The binder covered a surface of a PilZ domain-containing protein from Piscirickettsia formed by a short helix and the loop after it, a tryptophan-bearing strand, a second loop of mixed acidic and hydrophobic residues, and the end of the C-terminal helix. The binder was a nanobody (VHH) of 115 residues. All structures and binding outcomes described here were computed, and none was measured.

Target sequence: MGVLATVGASMRVRLCYTTTVDLAAAYLPFIQQGALFVATTDVLPMGTELELKLQLPDQSMTVVFGRVVWRVPVVTEMFDHIGVGVQLIGSAGIKIAQKIKNLLDEKQQ

Starting binder sequence: QLQLVESGGGLVQAGGSMRLSCAASRNIDNYILGWHRQAPGKQRELVAKISSFVPTYADSVKGRFTISRDNTKNTVYLQMNSLKVEDTAVYYCAAADMETQETYWGQGTQVTVSS

In silico complex, binder last:
């Protein structure tokens, strides 16, 4: 996985997706405006807002805010990682979500 | 409720190949899809799963089996090559709803590998 998560005093998280495969693995298509899965055992309540520093497979870097809207509380055979789904929010979130969809569509379908 | 129907099982000689199919009753875009198997006297085990586009395999089948999905046909496949007698089992299609995390199971298809 190309995901890095750093939690600091300002609730910042770095997410690095060097390949479209890594991005596809984290992308949660069932969440409106798109969401990214962040593997973590940290307790992040539903509704928590995070500042995400994203590196995408096209090597672009961007900052976008996200909100925790989904959780995987336990590992199962079908769900490998405990963590949270972070919905991309705001006008920047809408733009980045569309860019992610375009990257996955061009490389995967 | 999501329904899953496996097909393609049967009898094959060791070293042979077989392709299993699993048809879903509705769109599978938001599901993790998988194949499990249960040999006589053993617990059911995960063989392969595929999220959006990322497959994962049990060590015992790596390099021999390939999972794939066709979301436009609501179908998941398991291509099994270089089959061994140890691969004899009932193979079950599974789909895990990413939103609710519920798992749905097919009825299974028998694969028998003869020496």
């Amino acid at each position: 996985m190309g995901v890095l998560a750093t939690v600091g005093a300002s609730m910042r998280v770095r997410l690095c997706y060097t390949t479209t495969v890594d991005l596809a693995a984290a992308y949660l298509p069932f969440i409106q405006q798109g969401a990214l899965f962040v593997a973590t055992t940290d307790v992040l309540p539903m509704g928590t807002e995070l500042e995400l520093k994203l590196q995408l497979p096209d090597q672009s870097m961007t900052v976008v805010f996200g909100r925790v809207v989904w959780r995987v509380p336990v590992v199962t055979e079908m769900f490998d990682h405990i963590g949270v789904g972070v919905q991309l929010i705001g006008s920047a979130g809408i733009k980045i979500a569309q860019k992610i969809k375009n990257l996955l569509d061009e490389k995967q379908q | 409720q999501l329904q899953l129907v496996e097909s393609g099982g049967g009898l094959v000689q060791a070293g042979g190949s077989m392709r299993l199919s699993c048809a879903a009753s509705r769109n599978i875009d938001n599901y993790i899809l998988g194949w499990h198997r249960q040999a006589p006297g053993k617990q059911r085990e995960l063989v392969a799963k595929i999220s959006s586009f990322v497959p994962t395999y049990a060590d015992s089948v790596k390099g021999r089996f390939t999972i794939s999905r066709d979301n436009t046909k609501n179908t998941v496949y398991l291509q099994m090559n270089s089959l061994k007698v140890e691969d004899t089992a009932v193979y079950y299609c599974a789909a895990a709803d990413m939103e609710t995390q519920e798992t749905y199971w097919g009825q299974g298809t028998q694969v028998t590998v003869s020496s």

Numbering runs sequentially along each chain and follows no antibody scheme. Residues belong to the binder unless labelled as the target's.

In the starting design, the first lead, I32 and A96 lay against target M78 and F79. Framework H36 hydrogen-bonded to target E77, while K49 bonded to that residue's backbone, touched target M78 and formed a salt bridge with target D80. N30, M98 and E99 gathered around target F30, Q101 met the target strand, and V54 rested on target A25.

## Mutant 1

Binding was evaluated for F53→Q, M98→I and E99→M, which together hurt predicted binding severely. F53 in CDR2 had only grazed target A24 and Q108, whereas M98 and E99 in CDR3 had contacted target F30 and made backbone hydrogen bonds to target W70. The mutant could not be placed reliably on the target, and no single mutation could be blamed.

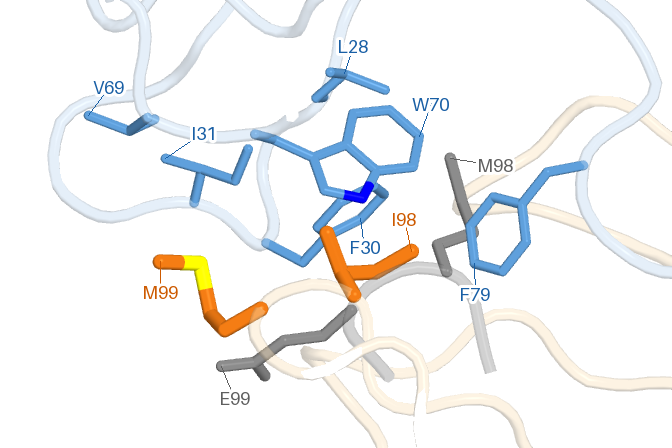
M98→I and E99→M near target F30, W70 and F79, with old side chains in gray, new ones in orange and target residues in blue. Each close-up shows one of several predicted models, with close polar atoms joined by dashes; the discussion ignores those that don't recur across predictions.

## Mutant 2

According to the model, N30→D, L33→Y and S52→G likely diminished binding. N30 had leaned on target F30, L33 had brushed target M78, and S52 had lacked a stable partner. No dependable bound structure emerged, so a penalty for placing charge beside an aromatic ring remained only one possible cause.

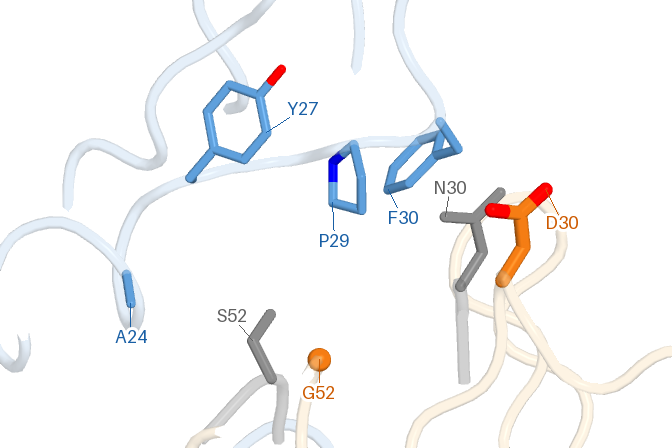
N30→D and S52→G with target A24, Y27, P29 and F30.

## Mutant 3

The computed verdict on E99→R was essentially unchanged binding. Arginine, like glutamate, lay against target F30 and bonded through its backbone to target W70. Tolerance of a charge reversal suggested that charge mattered little at this CDR3 position. The starting design remained the current lead.

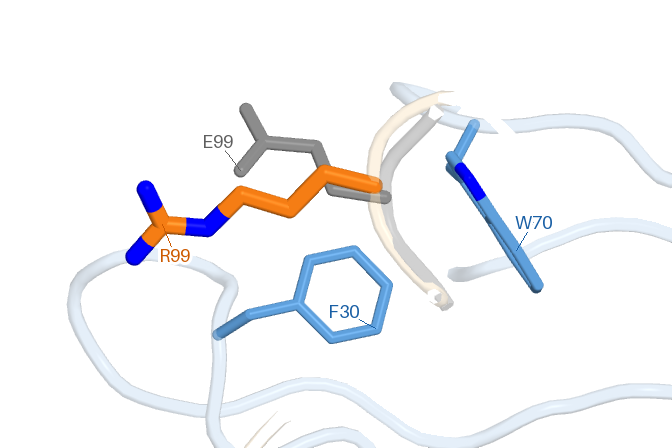
E99→R beside target F30 and W70.

## Mutant 4

Following G34→W, the binder was predicted to bind far more weakly. This CDR1 glycine had been in marginal contact with target M78, and the mutant had no well-defined binding position. The large indole probably found no room, either against the target or within the nanobody itself.

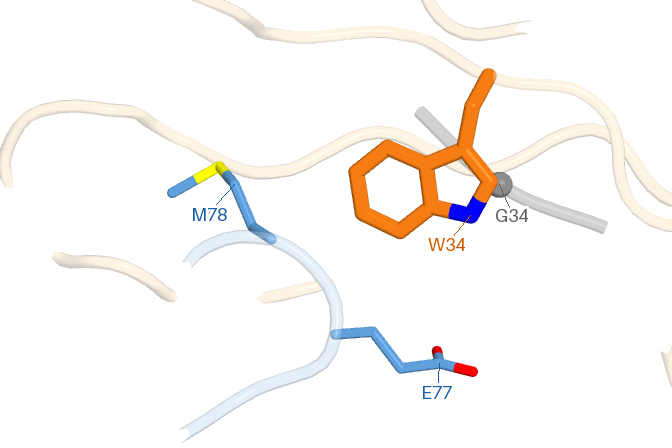
G34→W beside target E77 and M78.

## Mutant 5

The predicted affinity of the N30→Y mutant, set against the current lead, came out ahead. Asparagine at this CDR1 position had contacted target F30 alone, while tyrosine covered target P29 as well. Aromatic rings stack well on proline and phenylalanine, which plausibly explained the gain. This mutant became the current lead.

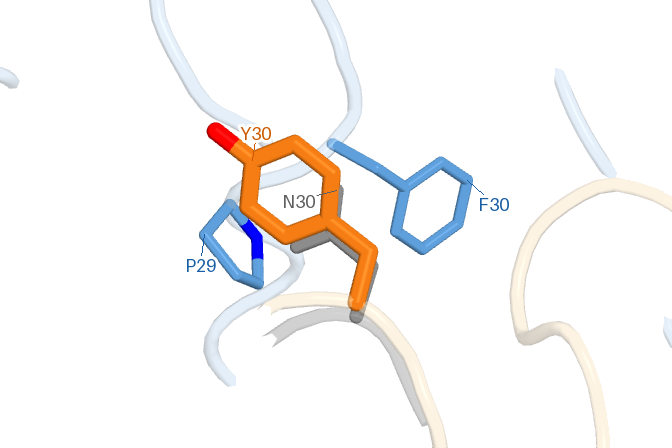
N30→Y with target P29 and F30.

## Mutant 6

M98→I, compared with the current lead, was much weaker in the model. Methionine had rested on target F30, with its backbone bonded to target W70, but the mutant yielded no trustworthy complex. Both residues are hydrophobic, so shape was the likelier cause: isoleucine branches next to the backbone and may have crowded the site or distorted CDR3. This mutation could also have accounted for the loss in mutant 1.

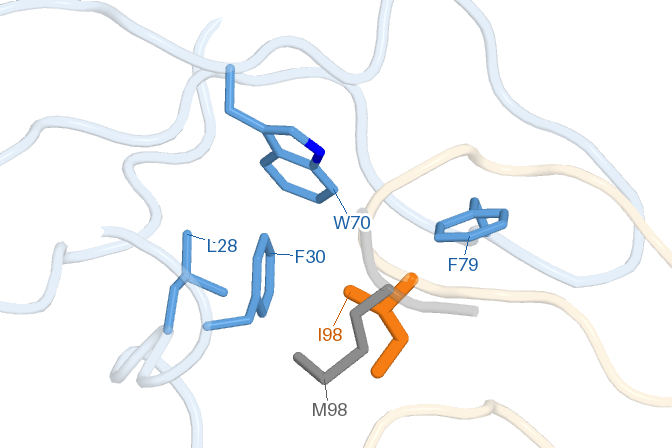
M98→I among target L28, F30, W70 and F79.

## Mutant 7

Binding was evaluated for S51→K, S52→F and E99→R, which jointly helped predicted binding. Neither CDR2 serine had held a consistent contact. K51 now hydrogen-bonded to the backbone of target A25, and F52 lay against target A24, L104 and Q108. Nearby, F53 gained contact with target L104 and V54 with target V21. R99 stayed on target F30 but lost the bond to target W70.

Broader engagement of the target helices by CDR2 was a reasonable explanation, although this mutant alone could not apportion credit. All three mutations were carried forward.

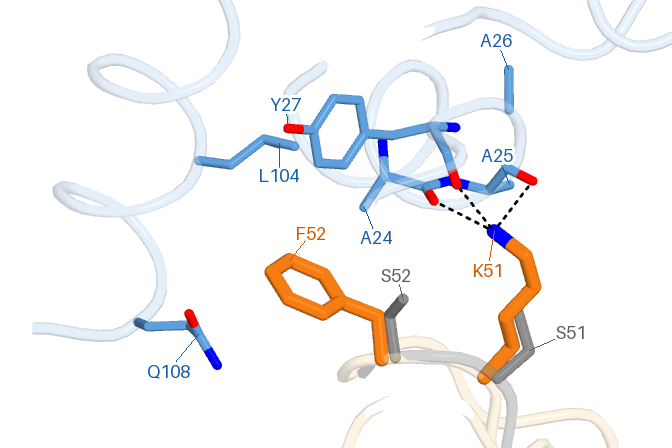
S51→K and S52→F with target A24, A25, Y27, L104 and Q108.

## Mutant 8

From the model's output, T56→K likely had no effect on binding. Threonine had made no lasting contact, and lysine formed a salt bridge with target D80. Meanwhile F52 left target A24, L104 and Q108 for target P29. The changes may have offset each other, or an exposed ion pair may simply have added little. The mutation was not kept.

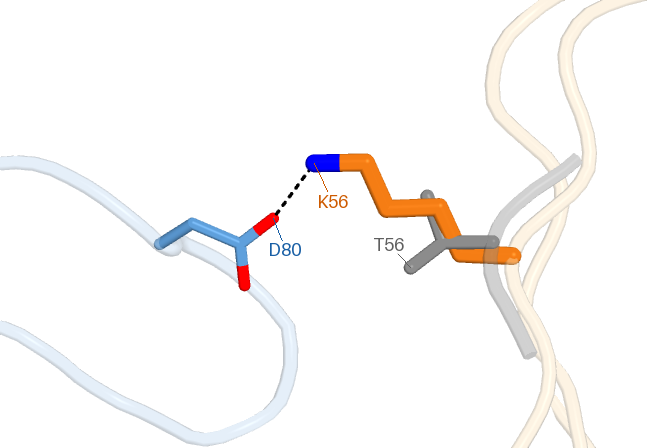
T56→K beside target D80.

## Mutant 9

The predicted verdict on Y30→A, F52→S and F53→Y was reduced binding. A30 gave up the ring's contacts with target P29 and F30, only skimming the latter, and S52 scarcely reached target A24. F53 had contacted target V21, A24, L104, K107 and Q108, of which Y53 kept only the last. Packing thinned at all three positions, so their shares of the loss could not be separated here.

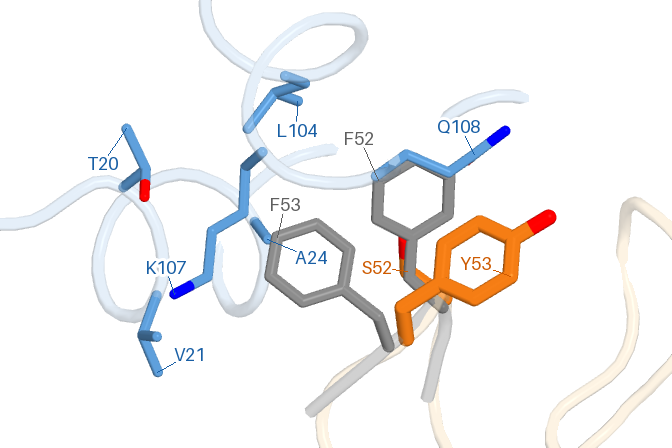
F52→S and F53→Y with target V21, A24, L104, K107 and Q108.

## Mutant 10

Following F52→S alone, the binder was predicted to bind more strongly. Serine surrendered the contacts with target A24, L104 and Q108 and made no stable replacements, so the contacts did not explain the gain.

This mutant became the current lead, carrying N30→Y, S51→K and E99→R. The result pointed to Y30→A, F53→Y or both as the liability in mutant 9. Because E99→R had been neutral in the starting design, it also suggested that S51→K drove the gain in mutant 7.

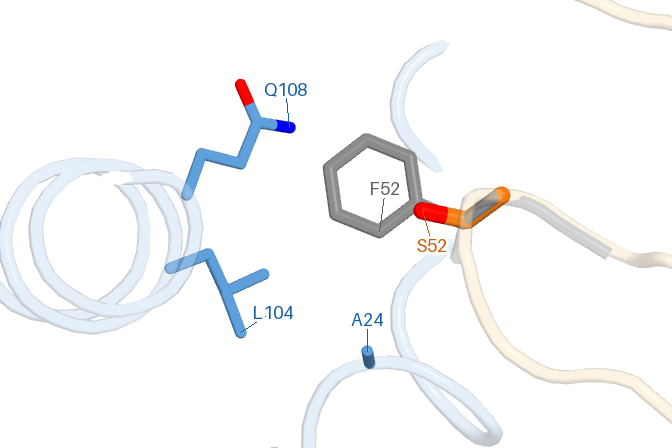
F52→S with target A24, L104 and Q108.

## Mutant 11

The modelled affinity of the mutant carrying F53→R, D97→L and R99→N came out far behind that of the current lead. R53 kept contact with target K107 and bonded to the backbone of target L104, but left target V21 and A24. K51 also lost the hydrogen bonds it made in the current lead to the backbone of target A24 and Y27.

Position 97 remained at the fringe of target F79, and N99 stayed on target F30 while regaining the backbone bond to target W70. The lost contacts therefore implicated CDR2, though no mutation was isolated.

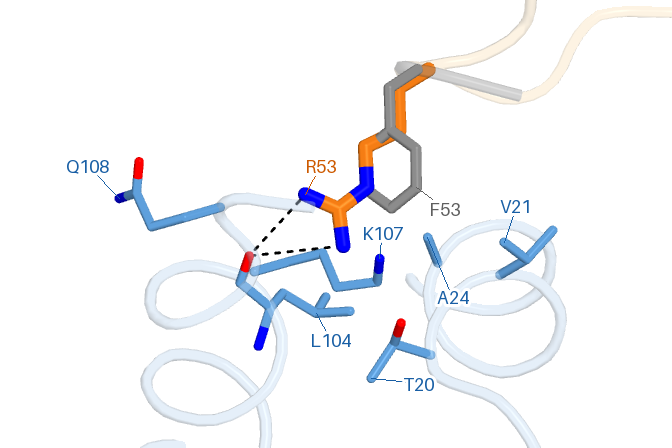
F53→R with target V21, A24, L104 and K107.

## Mutant 12

Relative to the current lead, the combination of L33→H, F53→Y and T103→K was computed to be much weaker. H33, like leucine, only brushed target M78. Y53 exchanged target V21, A24 and K107 for target Q108, echoing mutant 9, perhaps because its hydroxyl suited the nonpolar patch poorly. K103 gained a salt bridge with target E77 and closer contact with target M78, but these additions did not rescue the combination.

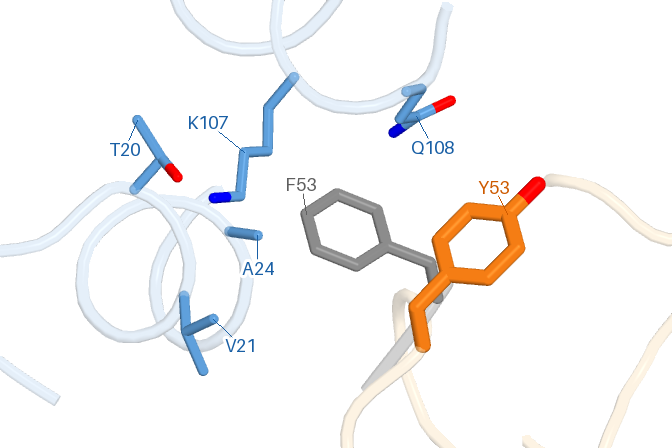
F53→Y with target V21, A24, K107 and Q108.

## Mutant 13

Binding was evaluated for Y30→I, which hurt predicted binding. Isoleucine retained contact with target F30 but no longer reached target P29. Hydrophobicity alone appeared insufficient here, since a short, branched side chain could not span both target residues as the ring had.

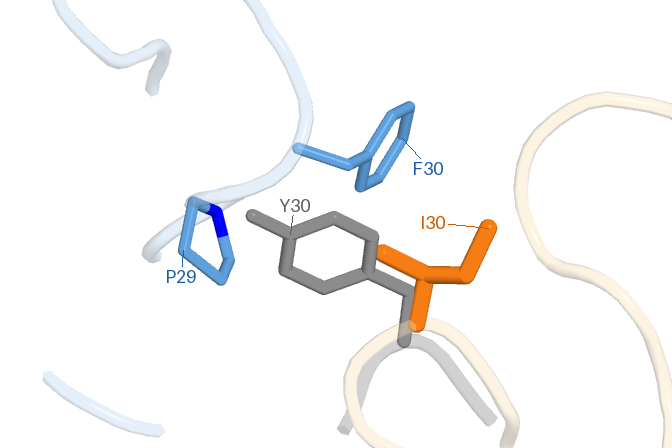
Y30→I with target P29 and F30.

## Mutant 14

The model indicated that Q101→V likely diminished binding sharply. This CDR3 glutamine had lain against target W70, V72 and F79 and hydrogen-bonded to the backbone of target R71. Valine kept only target F79. The site seemed to need both the reach of glutamine and its amide, which can pair with exposed backbone on a strand.

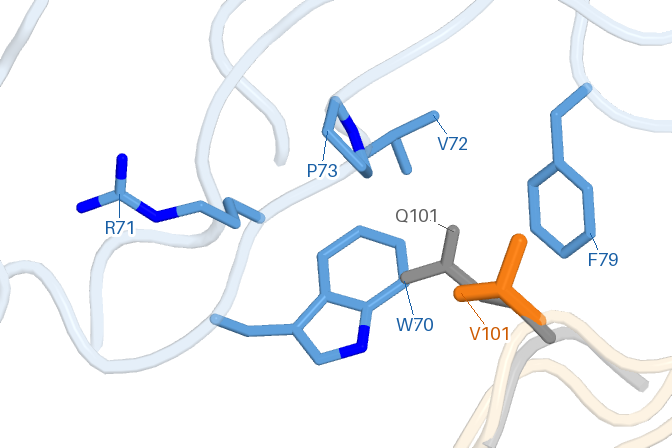
Q101→V with target W70, R71, V72 and F79.

## Mutant 15

The computed verdict on Y30→M, L33→V and F53→L was greatly reduced binding. M30 still covered target P29 and F30, and V33 remained peripheral to target M78. L53, however, traded target V21, A24 and K107 for target Q108, while V54 slid from target V21 to A25. Departure from target V21 again accompanied a loss, although the other two mutations could have contributed.

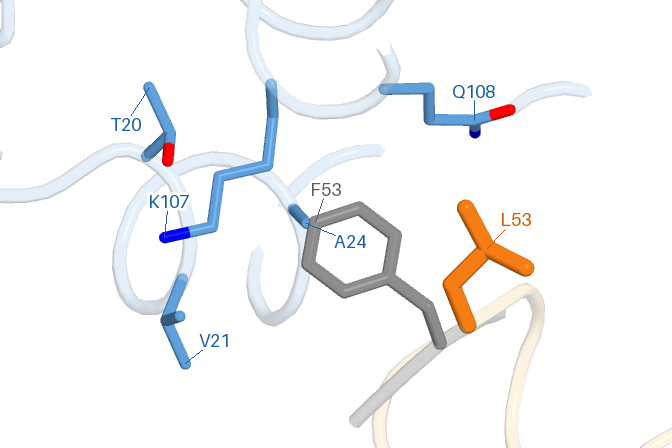
F53→L with target V21, A24, K107 and Q108.

## Mutant 16

Following M98→E, the binder was expected to bind about as strongly as before. Glutamate preserved the contact with target F30 and the backbone bond to target W70, while K51 now touched target A25 without bonding to its backbone. Unlike isoleucine, glutamate and methionine are unbranched near the backbone, which supported the inference that shape outweighed hydrophobicity at position 98. The current lead kept methionine.

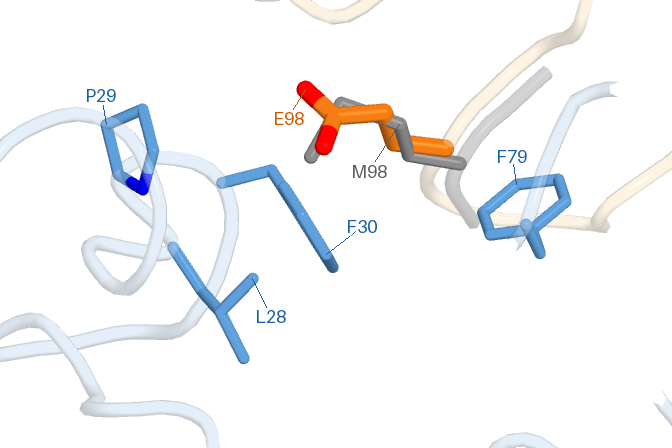
M98→E among target L28, P29, F30 and F79.

## Mutant 17

The predicted affinity of the Y30→F mutant, set against the current lead, came out about even. Phenylalanine covered target P29 and F30 just as tyrosine had, suggesting that the ring did the work and the hydroxyl was dispensable. Tyrosine was retained.

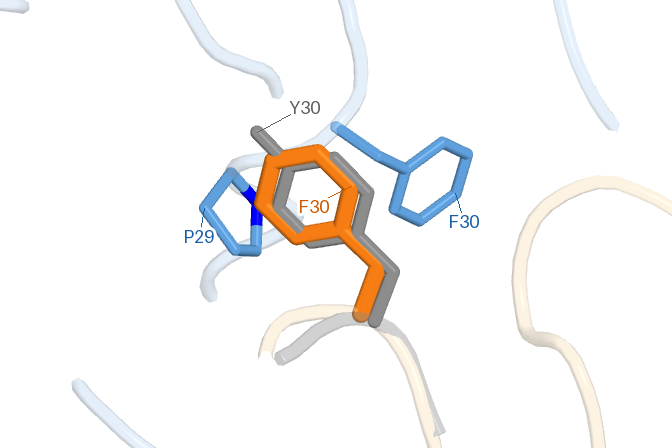
Binder Y30→F with target P29 and F30.

## Mutant 18

Against the current lead, the combination of K51→R, M98→E and R99→E was roughly equivalent in the model. R51 reproduced the hydrogen bonds of lysine to the backbone of target A24, A25 and Y27. Both glutamates contacted target F30, and the backbone bond to target W70 passed from position 98 to 99. Either long, basic side chain at position 51 seemed able to engage the carbonyls exposed at the end of the target helix. None of these mutations was kept.

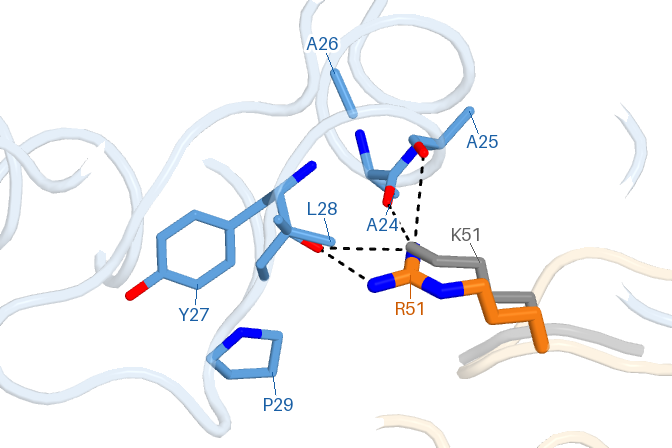
K51→R with target A24, A25, A26 and Y27.

## Overall result

The best design was mutant 10, which differed from the start by N30→Y, S51→K and E99→R. Its predicted binding was far better than that of the starting design, and its interface was modelled with moderate confidence.

Final binder sequence: QLQLVESGGGLVQAGGSMRLSCAASRNIDYYILGWHRQAPGKQRELVAKIKSFVPTYADSVKGRFTISRDNTKNTVYLQMNSLKVEDTAVYYCAAADMRTQETYWGQGTQVTVSS

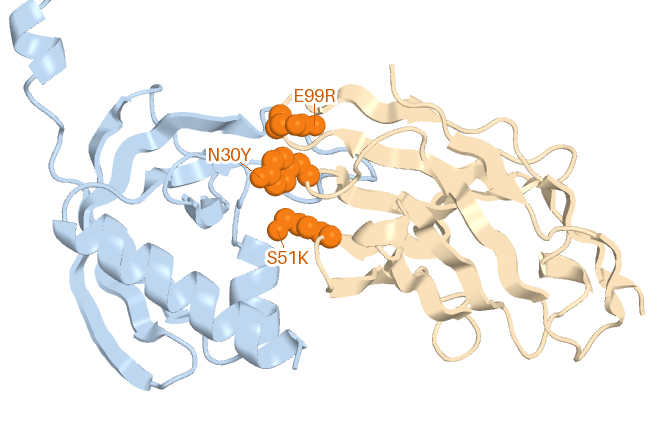
The whole final complex, with the target in pale blue, the binder in pale orange and the side chains introduced by N30→Y, S51→K and E99→R as orange spheres.

## What the target favored in a binder

The predictions favored an aromatic ring at position 30, spanning target P29 and F30, and lysine or arginine at 51, bonding to the backbone of target A24, A25 and Y27. They favored glutamine at 101 against the target strand, and methionine or glutamate at 98. Phenylalanine at 53, seated on target V21, A24 and K107, also appeared preferred, although it was only ever replaced alongside other mutations. I32, H36, K49 and A96 held the target loop from E77 to D80 with hydrophobic and polar contacts, but were never varied.

The predictions disfavored tryptophan in place of G34, phenylalanine in place of S52, and the β-branched side chains tested at 30, 98 and 101. Charge at 98 and 99 mattered little, and neither mutant that added a salt bridge improved predicted binding. Overall, the model favored side chains with the shape to cover the target's nonpolar patches and the reach to hydrogen-bond to its exposed backbone.